Client: The target is the bacterial antitoxin HicB: MLTYKDYIAKISFDEDENIFHGEIINLRDVITFQGSSVDELKKAFVESVDDYLNFCKTRNEKPDTPLNGFVSLQIPLDTQKKLYNAAKLSGKEFDEWAVDTLQKQAVV

The starting nanobody, numbered sequentially, is: EVQLVESGGGLVQTGDSLRLSCAASGSVSEDDAMAWFRQAPGKQRELVARVAKGDTKRYADFAKVRFTISRDTAKQTVYLQMSSLRPEDTAVYYCAVFRGDDDYWGQGTQVTVSS

Where does it sit?

Consultant: On HicB's loop residues R28 and D29, the strand from V30 to Q34, and a helical face from A44 to R59. The nanobody's CDR2 pairs backbone to backbone with that strand. All structures and outcomes here come from computational prediction and assessment of the interface, not from measurement.

Client: The first step is T56S/R58N in CDR2. T56 hydrogen-bonds to the target's T32 backbone and touches S48. R58 forms a salt bridge with the target's D29 and lies against I31 and Y52.

Consultant: The pair is disfavored by the calculation. S56 hydrogen-bonds to the target's S48 and framework L47 meets its F55, but N58 keeps only I31. Losing the other contacts may be the cost, though the swaps aren't separated here.

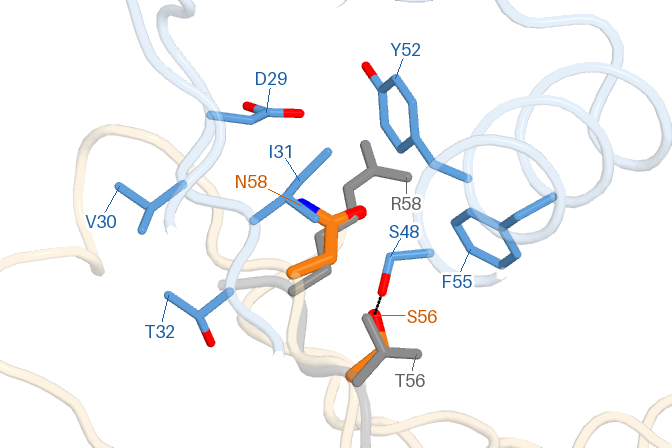
T56S/R58N near target D29, I31, T32 and S48, with old side chains gray, new ones orange and target residues blue. Dashes in these pictures mark polar contacts in a single prediction; the text follows the consensus of the predictions, so the two can differ.

Client: What about R58K, at that same salt bridge?

Consultant: The calculation strongly disfavors it, and no reliable pose emerges. Lysine keeps the charge, so arginine's broad, flat tip probably matters too. The start remains the working design.

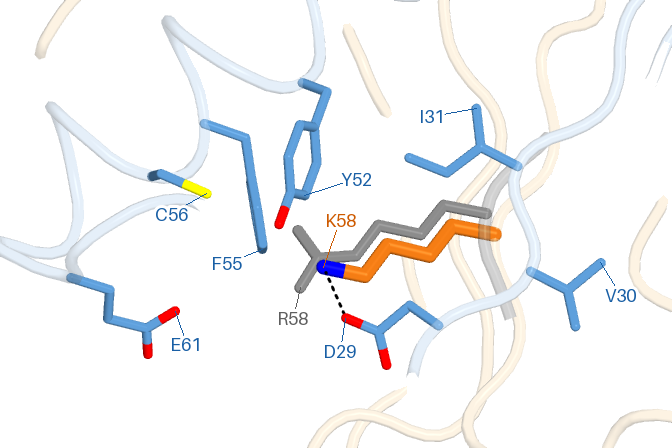
R58K beside target D29, I31 and Y52.

Client: And K53Y/F98I/D103A? K53 in CDR2 grazes the target's E47. In CDR3, F98 rests on the target's F55, while D103 has no steady contact.

Consultant: Strongly disfavored, with the binder's placement uncertain. Losing an aromatic partner for the target's F55 could hurt, but no single swap can be blamed.

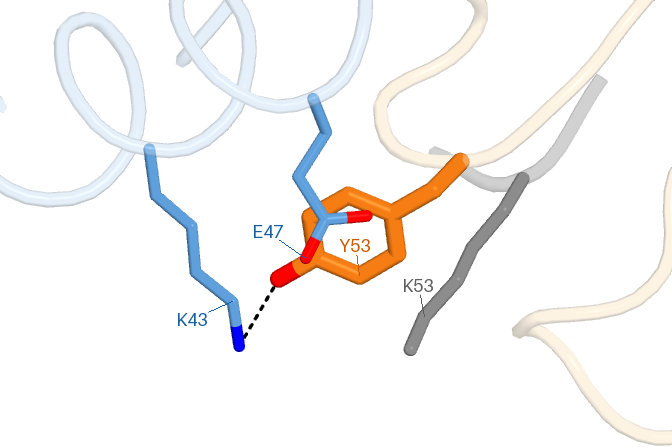
K53Y near target K43 and E47.

Client: R50H/R58K/F98I repeats two swaps and also replaces R50 in CDR2, which forms a salt bridge with the target's D51 and leans on F55.

Consultant: This set is heavily disfavored and gives no dependable pose. R58K does that alone, so we learn little about the other two.

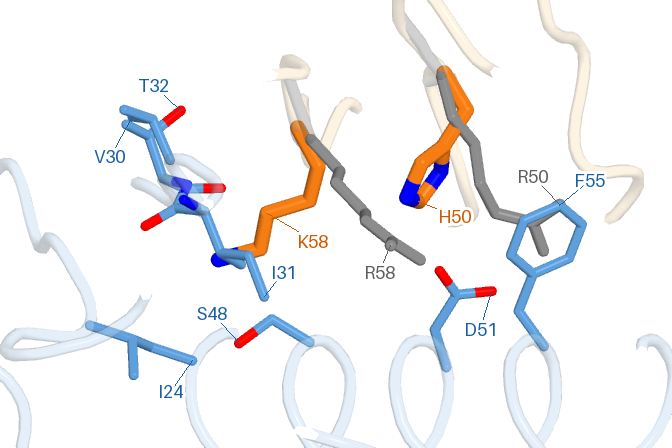
R50H and R58K, overlaid on the working design's pose, near target I31, D51 and F55.

Client: How about R50S/A52P? Beside R50's salt bridge, the binder's A52 just brushes the target's D51.

Consultant: The calculation goes firmly against it, leaving the pose unresolved. Serine cannot replace the charge, and proline may distort CDR2; either could be responsible.

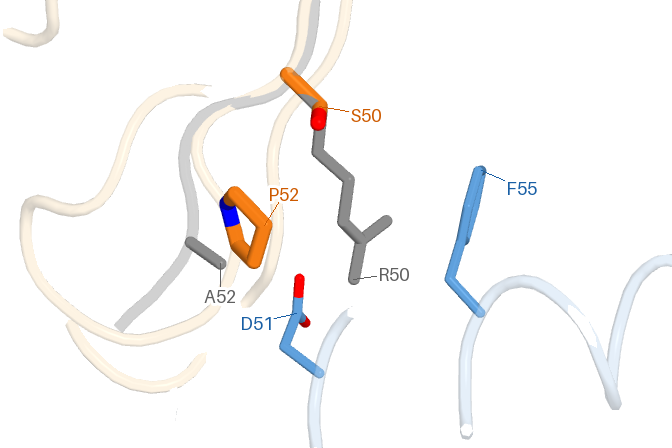
R50S/A52P, overlaid on the working design's pose, beside target D51 and F55.

Client: Y59S changes a CDR2 residue whose backbone hydrogen-bonds to that of the target's V30.

Consultant: It is strongly disfavored, with no trustworthy pose. Serine could make the same backbone bond, so that contact doesn't explain it. Perhaps the ring helps hold the binder's strand in shape.

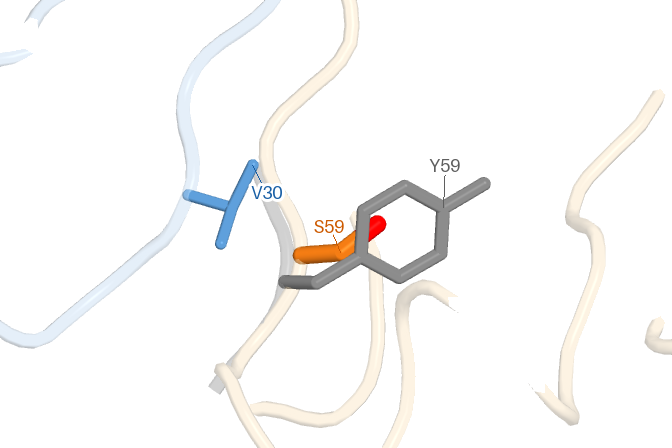
Y59S beside target V30.

Client: Take D55E/R58K. The binder's D55, in CDR2, lightly touches the target's T32 and Q34, and R58 pairs with D29.

Consultant: The calculation disfavors it by a wide margin and cannot settle on a pose. With R58K present, the effect of D55E is hidden.

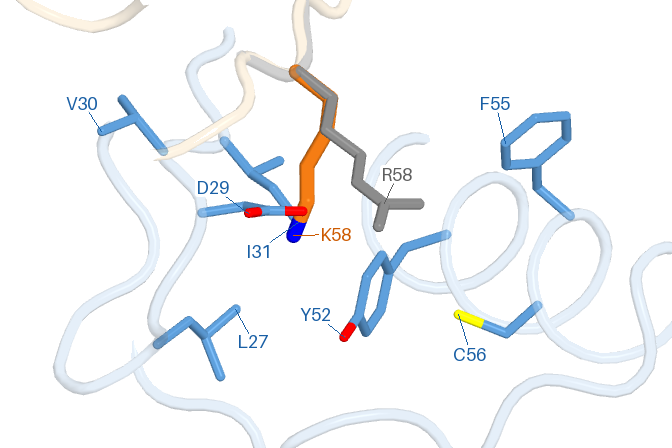
R58K, overlaid on the working design's pose, near target D29, I31 and Y52.

Client: And R58N alone, at the contact with the target's D29, I31 and Y52?

Consultant: Disfavored, though less severely than lysine, and the pose is uncertain. Asparagine may be too small to span those three residues.

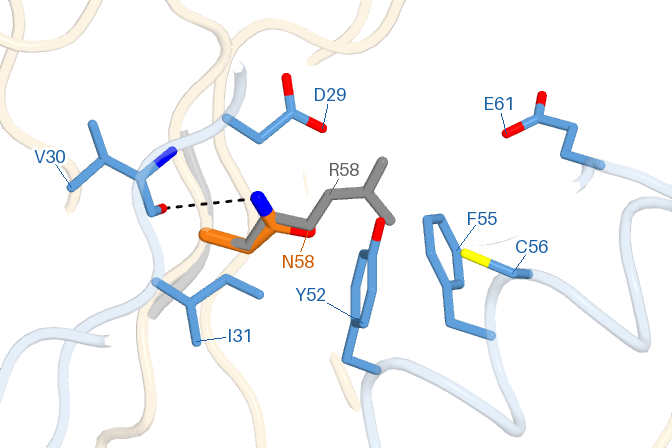
R58N near target D29, I31 and Y52.

Client: T56Y puts a ring where threonine meets the target's T32 backbone and S48.

Consultant: The calculation disfavors that, offering no reliable pose. Tyrosine may be too bulky for the space between the target's strand and helix.

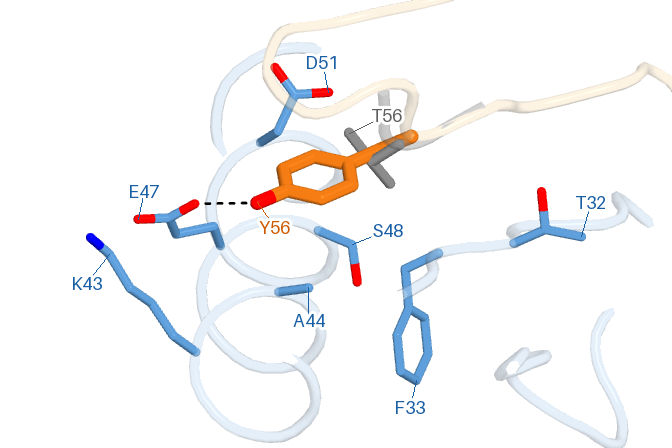
T56Y among target T32, F33, E47 and S48.

Client: What does R50L do, where arginine engages the target's D51 and F55?

Consultant: It is sharply disfavored, and the binder has no convincing placement. Leucine offers a greasy surface for the target's F55 but nothing for D51, which suggests the salt bridge matters.

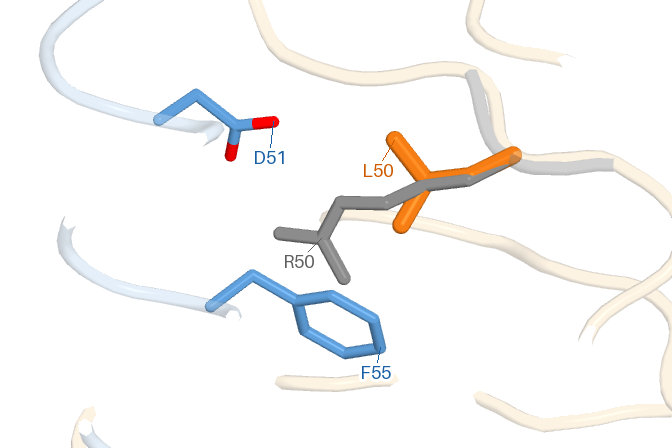
R50L, overlaid on the working design's pose, beside target D51 and F55.

Client: And Y59R, at the backbone pairing with the target's V30?

Consultant: The calculation strongly disfavors it, without a dependable pose. Neither a small nor a long side chain substitutes, hinting that the aromatic ring itself counts.

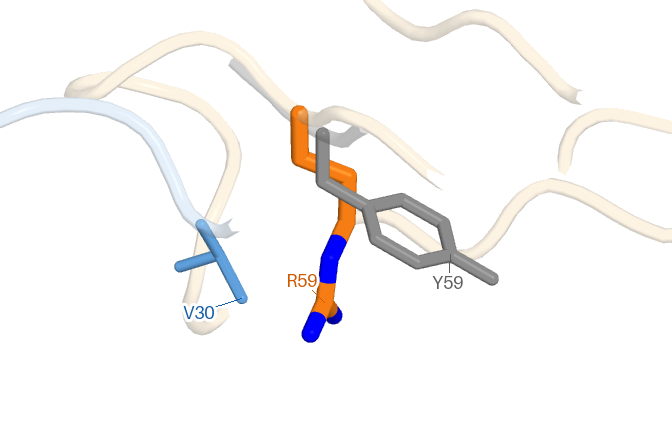
Y59R beside target V30.

Client: R58H puts histidine at the arginine's site against the target's D29, I31 and Y52.

Consultant: This is favored by the calculation and becomes the working design. H58 hydrogen-bonds to the target's D29, keeps I31 and Y52, and adds F55. Its ring probably combines polar bonding with flat packing better than lysine or asparagine can, so a salt bridge seems unnecessary. The binder's L47 and Y59 also settle against target F55 and V30, respectively, while T56 trades its hydrogen bond to T32 for one to S48.

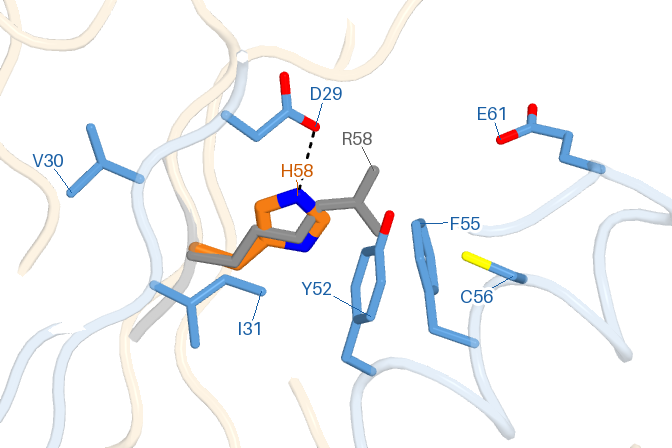
R58H among target D29, I31, Y52 and F55.

Client: On that design, D55N/T56I? D55 skims the target's T32 and Q34, and T56 now hydrogen-bonds to S48.

Consultant: The calculation favors the pair, and both carry forward. N55 hydrogen-bonds to the target's Q34 and sits against it. I56 gives up threonine's hydrogen bond but nestles against the target's E47 and S48. Amide pairing and compact packing could each help; their shares are unknown.

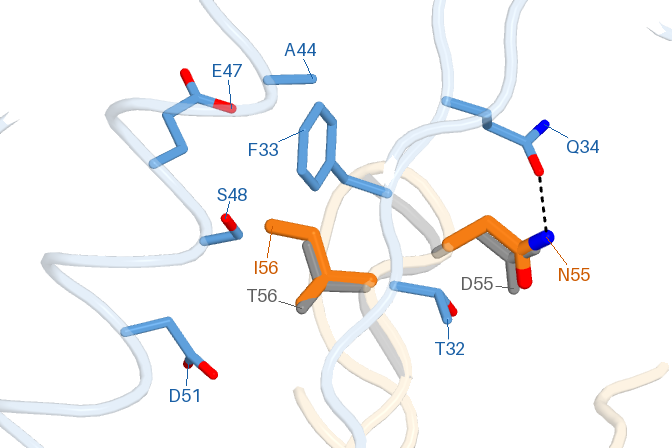
D55N/T56I near target T32, Q34, E47 and S48.

Client: Then R50I/N55Q/I56Q, changing the residues that meet the target's D51 and F55, Q34, and E47 and S48, respectively.

Consultant: That is heavily disfavored, with no credible pose, so the working design stays. Losing the salt bridge is a likely cause, as with R50L, though the glutamines may contribute.

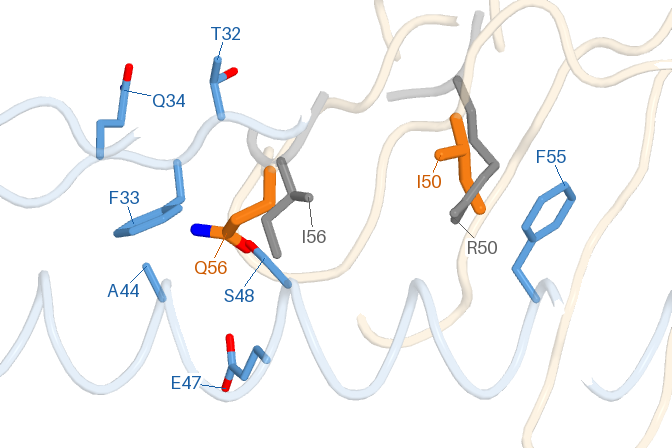
R50I and I56Q near target E47, S48 and F55.

Client: What of K53R/R99Q/D103L? In the working design, neither K53 nor CDR3's R99 and D103 holds a steady target contact.

Consultant: The trio is favored by the calculation and joins the working design. R53 forms a salt bridge with the target's E47, and L103 brushes its T58 and R59. Q99 makes no lasting contact, while the binder's F98 rests on target F55 and T58. The added bridge is a plausible reason, but it isn't tested alone.

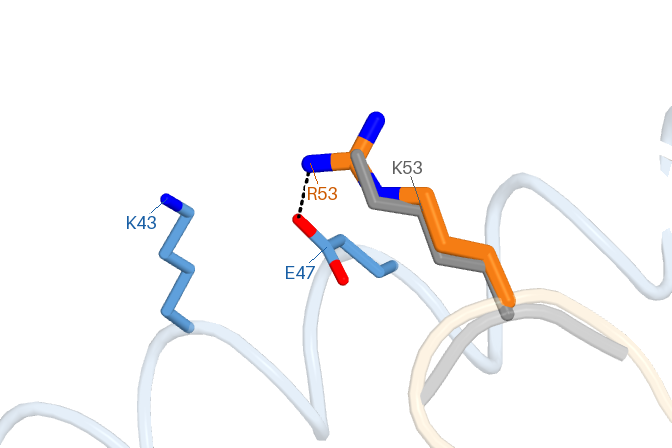
K53R near target K43 and E47.

Client: And A52D/Y59R? A52 grazes the target's D51, and Y59 pairs with the backbone of its V30.

Consultant: The calculation strongly disfavors this, with no secure pose, and neither swap is kept. An acid beside the target's D51 might be repelled, but Y59R alone is already very costly in the starting design.

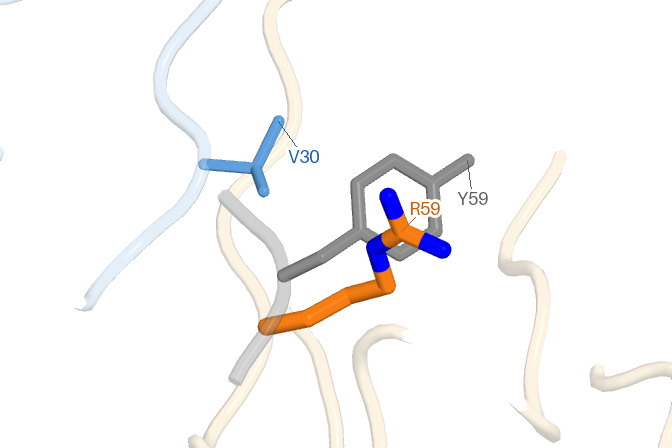
Y59R next to target V30.

Client: Which design comes out best overall?

Consultant: The one carrying K53R/D55N/T56I/R58H/R99Q/D103L. It is strongly favored over the start, and its interface is predicted with confidence: EVQLVESGGGLVQTGDSLRLSCAASGSVSEDDAMAWFRQAPGKQRELVARVARGNIKHYADFAKVRFTISRDTAKQTVYLQMSSLRPEDTAVYYCAVFQGDDLYWGQGTQVTVSS

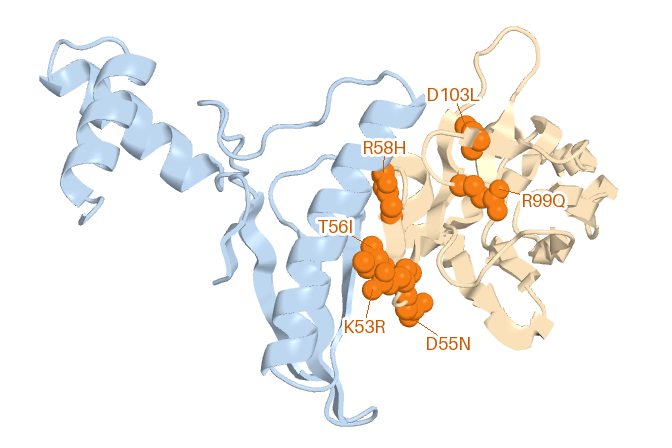
The final complex, with target pale blue, binder pale orange and side chains that differ from the start as orange spheres.

Client: So what does HicB want from a binder?

Consultant: The predictions favor a CDR2 strand whose K57 and Y59 pair with the backbone of target T32 and V30, with tyrosine retained at binder position 59. They favor arginine at 50 for the target's D51, and histidine at 58 to bond with its D29 while packing on I31, Y52 and F55. The binder's F37, L47 and F98 give that phenylalanine further hydrophobic cover.

With less certainty, because they arrive in groups, the predictions also favor arginine at 53 for the target's E47, asparagine at 55 for its Q34, and isoleucine at 56 against its E47 and S48. They point away from lysine or asparagine at 58, tyrosine at 56, serine or arginine at 59, and giving up the arginine at 50.